# Designing an antibody Fv against DnaJ homolog subfamily C member 12

This site on DnaJ homolog subfamily C member 12 posed a problem of mixed chemistry. Its helices and loops placed acids beside lysines, with small hydrophobic patches between them, so a side chain that suited one residue could easily offend its neighbour.

Target sequence: MDAILNYRSEETEDYYTLLGCDELSSVEQILTEFKLRALECHPDKHPENSKAVETFQKLQKAKDILTNEESRARYDHWRRSQVSMPFQQWEALSDSVKMVGFSLG

Starting Fv: VH: QVQLVQSGAEVKKPGASVKVSCKASGYPLTVFDHEWVRQAPRQGLEWMGEISGSIGNTRLNQKFKDRVTMTRDTSTSTVYMELSSLRSEDTAVYYCARNSGTISMAYWGQGTLVTVSS VL: DIVMTQTPLSLSVTPGQPASISCRSSQSLDDSKGASSLYWYLHKPGQPPQLLIYEFSNRFSGVPDRFSGSGSGTDFTLKISRVEAEDVGVYYCMQESPTSETFGGGTKVEIK

Predicted complex (target, then binder):
Amino acid sequence: MDAILNYRSEETEDYYTLLGCDELSSVEQILTEFKLRALECHPDKHPENSKAVETFQKLQKAKDILTNEESRARYDHWRRSQVSMPFQQWEALSDSVKMVGFSLG
Amino acid sequence: QVQLVQSGAEVKKPGASVKVSCKASGYPLTVFDHEWVRQAPRQGLEWMGEISGSIGNTRLNQKFKDRVTMTRDTSTSTVYMELSSLRSEDTAVYYCARNSGTISMAYWGQGTLVTVSS
Amino acid sequence: DIVMTQTPLSLSVTPGQPASISCRSSQSLDDSKGASSLYWYLHKPGQPPQLLIYEFSNRFSGVPDRFSGSGSGTDFTLKISRVEAEDVGVYYCMQESPTSETFGGGTKVEIK
Repeated sequence: MDAILNYRSEETEDYYTLLGCDELSSVEQILTEFKLRALECHPDKHPENSKAVETFQKLQKAKDILTNEESRARYDHWRRSQVSMPFQQWEALSDSVKMVGFSLG
Repeated sequence: QVQLVQSGAEVKKPGASVKVSCKASGYPLTVFDHEWVRQAPRQGLEWMGEISGSIGNTRLNQKFKDRVTMTRDTSTSTVYMELSSLRSEDTAVYYCARNSGTISMAYWGQGTLVTVSS
Repeated sequence: DIVMTQTPLSLSVTPGQPASISCRSSQSLDDSKGASSLYWYLHKPGQPPQLLIYEFSNRFSGVPDRFSGSGSGTDFTLKISRVEAEDVGVYYCMQESPTSETFGGGTKVEIK
């Protein structure tokens, strides 16, 4: 319980939470929620608003990870492993180790 | 202003590869996704795939998945499409396009003619 | 694969008259929120394609209000209330799904 809460705190926001989705959400549901949230921070409509652009980039990254079968599986694995390492760092390390046979959780 | 400038026309032999570039200006490459579409002579438009600006993963038309590679270079603000094992039916104009948020292919490059002939 | 079928294949229209182009998909394009990922593009001679309509009914920036899109499920329509000389070209519908994007075969619009 505490490790799960700490893990979510270390990742500005969980990708599922950011999109208003969960681990059971379909790719179609994730895309739909992404489109809804992106309307308020569309970078071509608000190019001068750096916070809106930053928010869009966060939404897009969450969508990109969660709508690809392989990257979503890696993200879910990282979430369940409860490693204190940020996902991007963990993913880079996991790619380096895949050929050797032991995954980092 | 949003601008997509593609590399020049190419003439290739069957079996070769072609790599078309699409230089982005007026926006940061990493904020937007880019797509590739081609049009063979006297044919309609055909979607080839999409590359994420943020992480560089791709979504490819299954017709091309074994022959197409899409990449981007954020340091030069350029996206690339490489098509290998070229056939005469790959003769087409190849377009890059940029999405506008969730809107697909809102801005287009000028096109690149690739001719495959013996 | 979702097949997109456009009718008619070509139109010859008197200037100032309306035009209507139909697009039918082999599967419903409605999402869980009731929206449809259906697009309309115009490919004018000597130019790259340009976006007209996104999400089946929304005009893209700078597109004249004589263009309108409608439909749901498998049936979608592009209407031009008054065809002008600059509207000549080939019109394509396109669907976007999680795995692919597919264009219709095109409808050529000419002025008679």

All structures and binding effects described here were computed, and none was measured. Numbering runs sequentially along each chain. Binder residues are marked VH or VL, and unmarked residues belong to the target. Each step was compared with the baseline, the best design up to that point.

## Step 1: VH Gln99 and VL Ala98

Glutamine in place of VH Asn99 and alanine in place of VL Pro98 increased predicted affinity. In CDR-H3, the asparagine had no steady partner, whereas glutamine, one methylene longer, hydrogen-bonded to Gln60. In CDR-L3, alanine kept proline's contact with Val27 and exchanged Leu31 for Glu28. Either edit could have been responsible, and both entered the baseline.

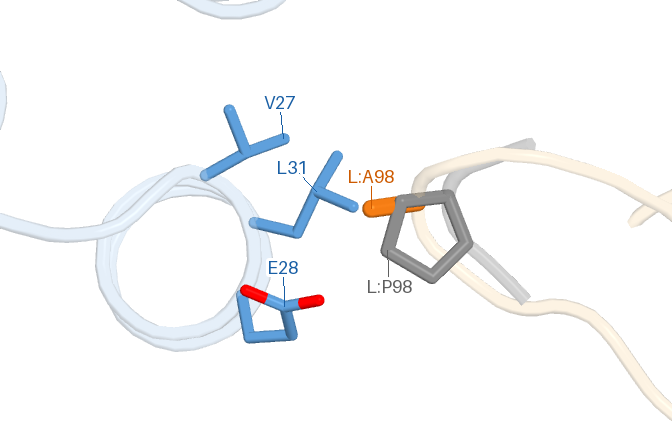
Alanine (orange) in place of VL Pro98 (gray), with target Val27, Glu28 and Leu31 (blue). Only one of the repeated predictions is pictured each time, with dashes for its possible hydrogen bonds; the description keeps to bonds found in a majority of the models.

## Step 2: VH Phe52 and VL Ser31

Phenylalanine in place of VH Ser52 and serine in place of VL Asp31 left predicted affinity about the same. The CDR-H2 ring lay against Asp64 without serine's hydrogen bond, but VH Ser54 formed one, perhaps compensating. The VL edit removed a contact with Thr32. Neither was kept.

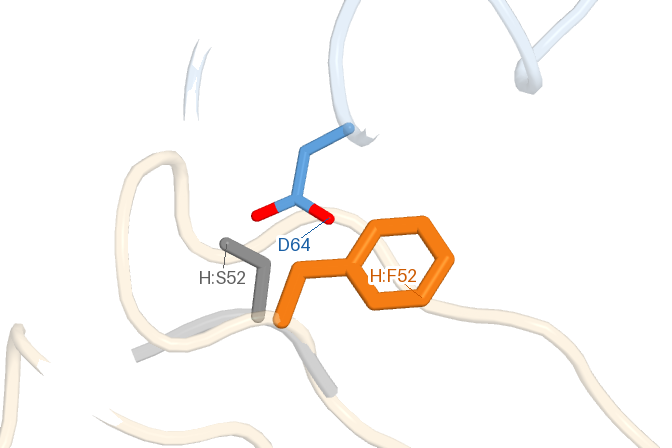
Phenylalanine in place of VH Ser52, with target Asp64.

## Step 3: VH His50 and VL Glu33

With histidine in place of VH Glu50 and glutamate in place of VL Lys33, predicted affinity was essentially unchanged, and the baseline stood. VH position 50 had no steady contact in either form. The CDR-L1 charge reversal removed a salt bridge to target Glu33 and packing with Thr32, suggesting that neither contributed much.

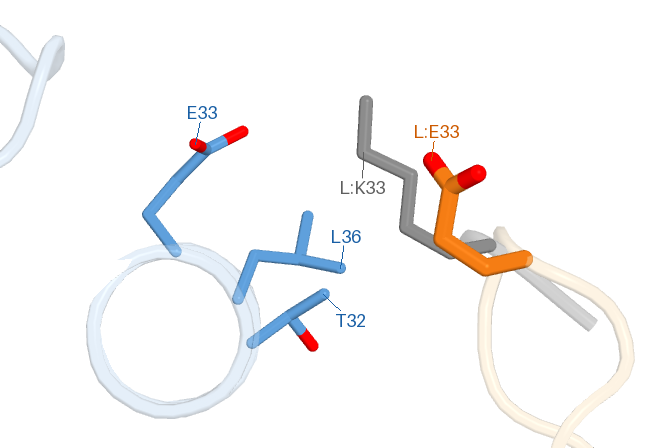
Glutamate in place of VL Lys33, with target Thr32, Glu33 and Leu36.

## Step 4: VH Trp33 and VH Asn98

Tryptophan in place of VH Asp33 and asparagine in place of VH Arg98 decreased predicted affinity sharply and were dropped. The original residues had formed salt bridges to Lys63 and Asp44, respectively. The variant could not be placed reliably on the target, so crowding by the indole remained only a possibility.

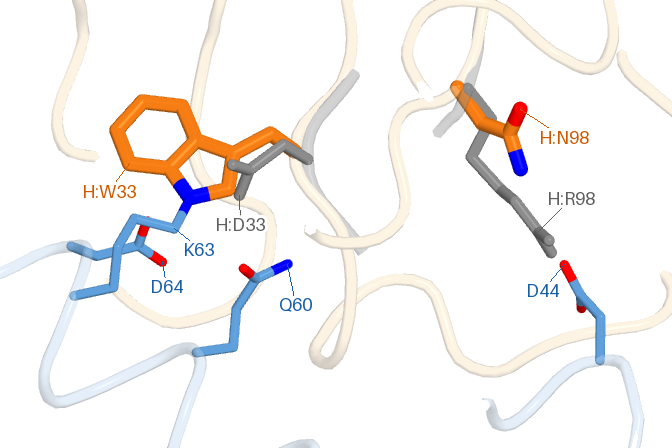
Tryptophan in place of VH Asp33 and asparagine in place of VH Arg98, overlaid on the baseline pose, with target Asp44, Gln60, Lys63 and Asp64.

## Step 5: VH Glu33, VH Arg107 and VL Tyr31

Glutamate in place of VH Asp33, arginine in place of VH Tyr107 and tyrosine in place of VL Asp31 brought a large decrease in predicted affinity. The old residues had, respectively, paired with Lys63, grazed Asp44 and touched Thr32. No dependable structure emerged to explain the loss, and the baseline stayed.

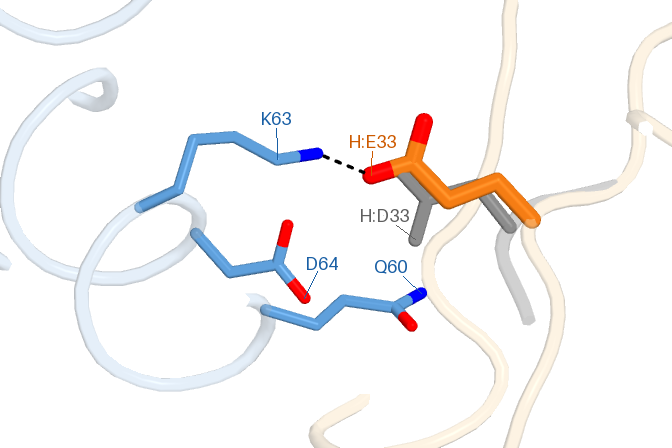
Glutamate in place of VH Asp33, with target Gln60, Lys63 and Asp64.

## Step 6: VH His33 and VH Leu101

With histidine in place of VH Asp33 and leucine in place of VH Gly101, predicted affinity decreased. Histidine traded the Lys63 salt bridge for a hydrogen bond to Asp64. Leucine pressed against Pro43 and Phe56, which glycine had only skimmed, while VH Phe32 lost Pro43. Added bulk may have disturbed neighbouring packing. Both edits were discarded.

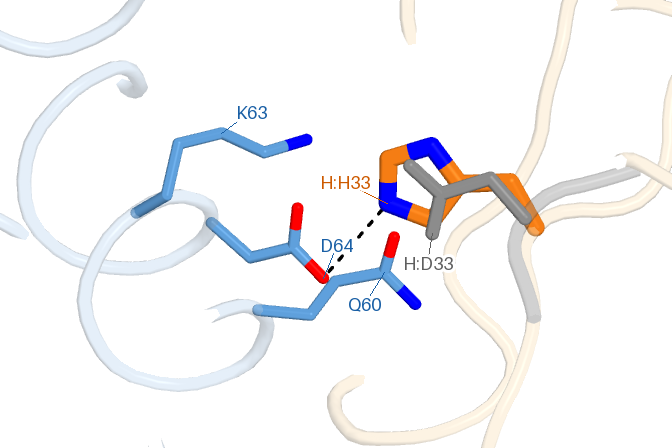
Histidine in place of VH Asp33, with target Gln60, Lys63 and Asp64.

## Step 7: VH Glu31 and VH Glu33

Glutamate in place of both VH Val31 and VH Asp33 decreased predicted affinity and was not retained. In CDR-H1, valine's packing against Phe56 and Gln57 gave way to a hydrogen bond to Gln57, probably a poor exchange beside an aromatic ring. VH Glu33 preserved both the Lys63 salt bridge and the proximity to negatively charged Asp64.

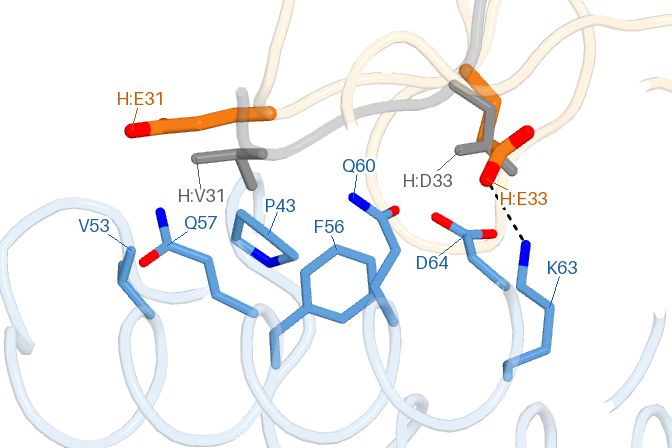
Glutamate in place of VH Val31 and VH Asp33, with target residues including Phe56, Gln57, Lys63 and Asp64.

## Step 8: VH Asn101, VH Arg107 and VL Asp37

Asparagine in place of VH Gly101, arginine in place of VH Tyr107 and aspartate in place of VL Ser37 greatly decreased predicted affinity. Both old VH residues had made only glancing contacts, and the serine had hydrogen-bonded to Lys35. Without a trustworthy pose, the cause stayed unresolved. None was kept.

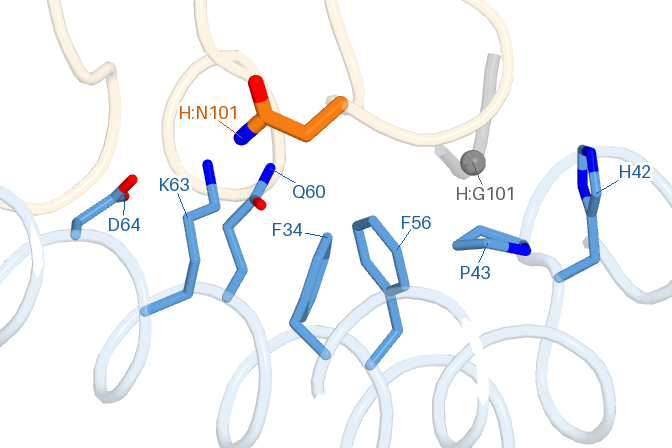
Asparagine in place of VH Gly101, overlaid on the baseline pose, with target residues including His42, Pro43 and Phe56.

## Step 9: VH Tyr34 and VH Val55

With tyrosine in place of VH His34 and valine in place of VH Ile55, predicted affinity increased. Neither residue at VH position 34 steadily touched the target, and valine kept isoleucine's contacts with Lys61, Asp64 and Ile65, so direct contacts did not explain the gain. An indirect effect was plausible, since VH Tyr27 now met Pro43 and hydrogen-bonded to its backbone. Both edits joined the baseline.

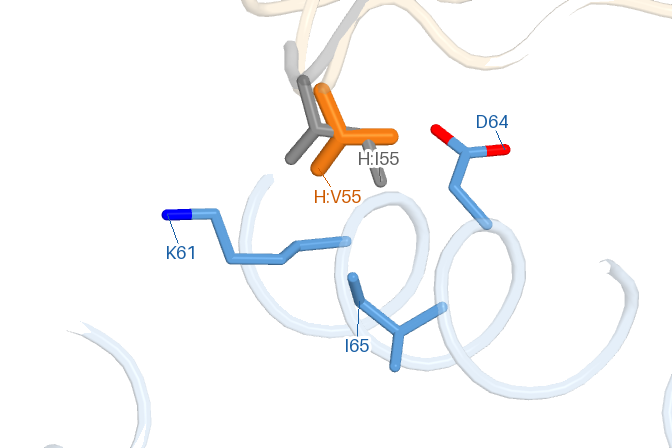
Valine in place of VH Ile55, with target Lys61, Asp64 and Ile65.

## Step 10: VH Leu31 and VH Asn98

Leucine in place of VH Val31 and asparagine in place of VH Arg98 made little difference to predicted affinity and were not adopted. Leucine retained valine's contacts and added Pro43, while asparagine lost the Asp44 salt bridge. Either that bridge mattered little or gains such as the extra packing offset its loss.

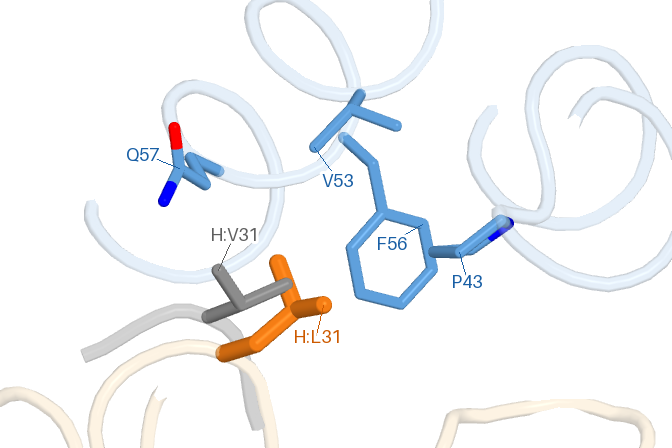
Leucine in place of VH Val31, with target Pro43, Val53, Phe56 and Gln57.

## Step 11: VH Met31 and VH Ile101

Methionine in place of VH Val31 and isoleucine in place of VH Gly101 decreased predicted affinity, leaving the baseline intact. Methionine reached Val53 but lost the backbone hydrogen bond to Gln60. Isoleucine added packing with Ala38, Pro43, Asp44 and Phe56, yet VH Phe32 again lost Pro43, and VH Thr102 lost Phe34. The larger side chains apparently gained contact at their neighbours' expense.

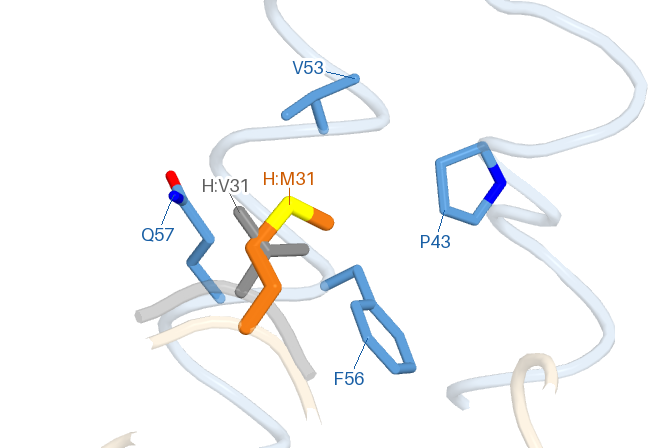
Methionine in place of VH Val31, with target Pro43, Val53, Phe56 and Gln57.

## Step 12: VH Ser33, VH Leu100 and VL Thr96

With serine in place of VH Asp33, leucine in place of VH Ser100 and threonine in place of VL Glu96, predicted affinity decreased steeply. The pose was uncertain, but the new VH side chains could supply neither the Lys63 salt bridge nor the hydroxyl's hydrogen bond to Asp44. VL Glu96 had merely brushed Lys35. All three were dropped.

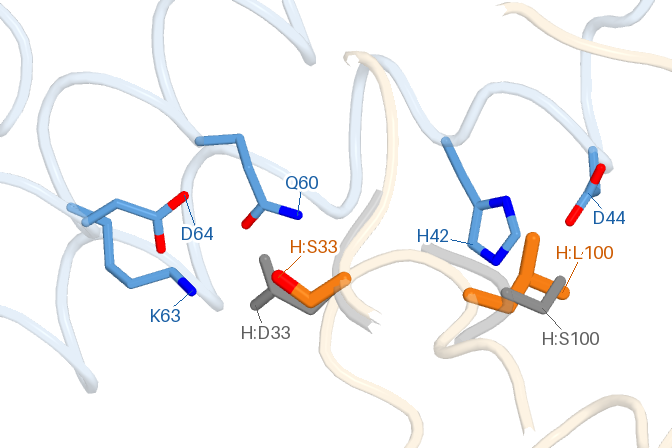
Leucine in place of VH Ser100 and serine in place of VH Asp33, overlaid on the baseline pose, with target His42, Asp44, Gln60, Lys63 and Asp64.

## Step 13: VH Asp31 and VL Glu32

Aspartate in place of VH Val31 and glutamate in place of VL Ser32 produced a large decrease in predicted affinity and were set aside. Aspartate hydrogen-bonded to Gln57 but gave up Phe56, and VH Tyr27 lost its bond to Pro43. The VL position lost only a faint contact with Thr32. As in step 7, a carboxylate seemed ill suited to the hydrophobic patch.

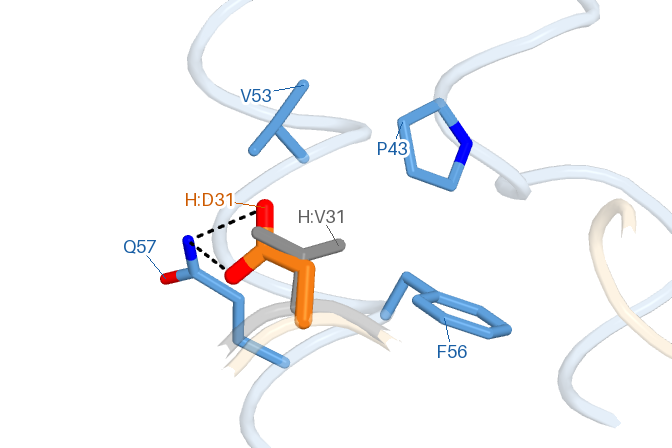
Aspartate in place of VH Val31, with target Pro43, Val53, Phe56 and Gln57.

## Step 14: VH Asn33, VH Thr101 and VL Thr32

Asparagine in place of VH Asp33, with threonine in place of both VH Gly101 and VL Ser32, increased predicted affinity. The neutral amide surrendered the Lys63 salt bridge but rested against Gln60 and hydrogen-bonded to Asp64, probably relieving repulsion. VH Thr101 fitted against Ala38, Pro43 and Phe56 without costing VH Phe32 its contacts, and VL Thr32 reached Glu28. All three entered the baseline.

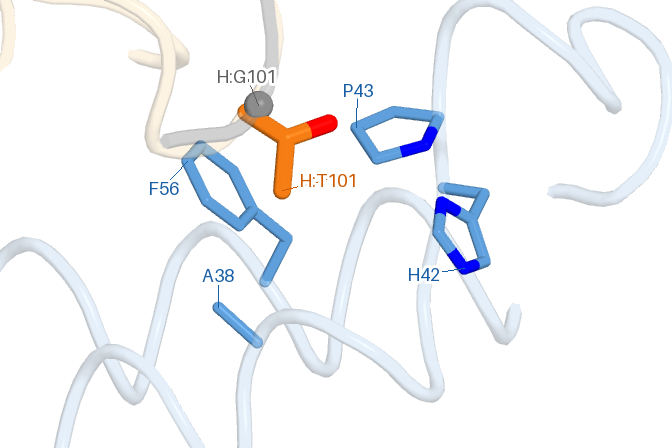
Threonine in place of VH Gly101, with target Ala38, His42, Pro43 and Phe56.

## Step 15: VH Gly101 and VL Gly35

With glycine in place of both VH Thr101 and VL Ala35, predicted affinity held roughly level, and the baseline stood. Threonine's packing faded, as did alanine's contacts with Glu28, Leu31, Thr32 and Lys35, while VH Ser100 regained a backbone hydrogen bond to His42. This suggested that VH Thr101 was not essential to the preceding gain.

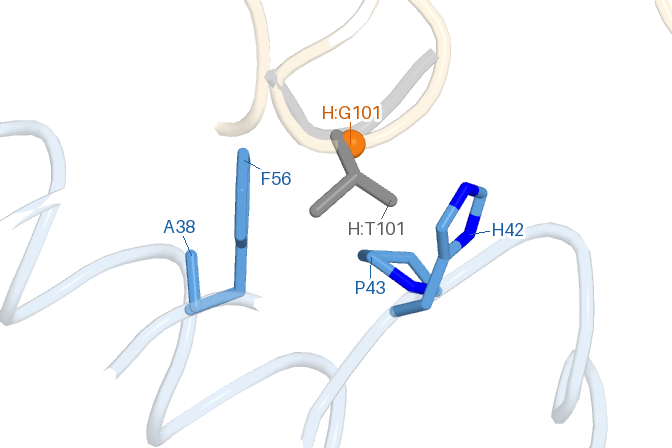
Glycine in place of VH Thr101, with target Ala38, His42, Pro43 and Phe56.

## Step 16: VH Asn27, VH Pro33 and VL Met37

Asparagine in place of VH Tyr27, proline in place of VH Asn33 and methionine in place of VL Ser37 decreased predicted affinity severely and were discarded. Tyrosine had covered Pro43, Asp44, Pro47 and Val53, whereas asparagine scarcely reached Asp44. Proline lost the hydrogen bond to Asp64, and the VL position remained marginal. Either CDR-H1 edit could plausibly have explained the decline.

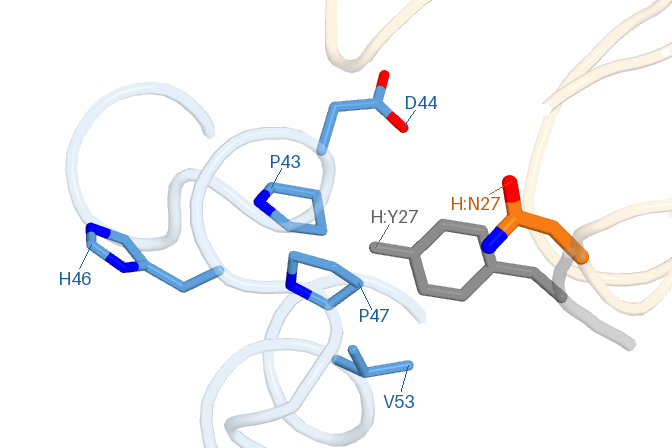
Asparagine in place of VH Tyr27, with target Pro43, Asp44, His46, Pro47 and Val53.

## The retained edits and the target's preferences

The best design came from step 14 and included the edits of steps 1 and 9. Its predicted affinity was far above that of the start, with a confidently modelled interface.

Final Fv: VH: QVQLVQSGAEVKKPGASVKVSCKASGYPLTVFNYEWVRQAPRQGLEWMGEISGSVGNTRLNQKFKDRVTMTRDTSTSTVYMELSSLRSEDTAVYYCARQSTTISMAYWGQGTLVTVSS VL: DIVMTQTPLSLSVTPGQPASISCRSSQSLDDTKGASSLYWYLHKPGQPPQLLIYEFSNRFSGVPDRFSGSGSGTDFTLKISRVEAEDVGVYYCMQESATSETFGGGTKVEIK

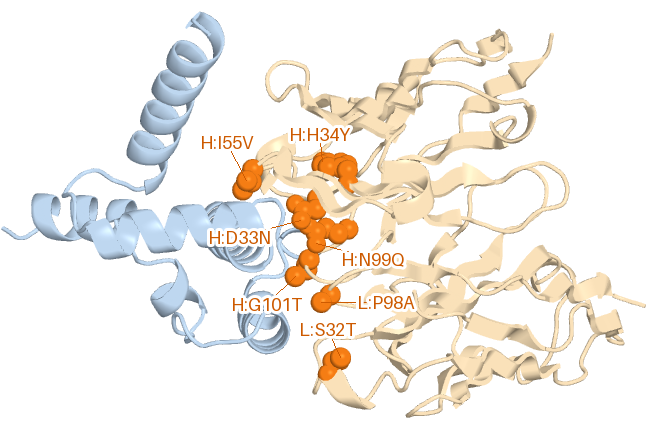
The final complex, with the target pale blue, the binder pale orange and side chains differing from the start as orange spheres.

Because edits always came in groups, the preferences at single positions remained inferences. The predictions favored an interface carried mainly by VH, with aromatic VH Tyr27 and VH Phe32 and a valine or leucine at VH position 31 covering Pro43, Val53 and Phe56. Around that patch they favored neutral hydrogen-bonding groups: VH Asn33 toward Asp64, VH Gln99 toward Gln60 and VH Ser100 toward Asp44. Glycine or threonine suited VH position 101, and the salt bridges from VH Arg98 and VL Lys33 appeared replaceable. The predictions argued against acids at VH position 31, side chains larger than threonine at VH position 101, and rings or glutamate at VH position 33.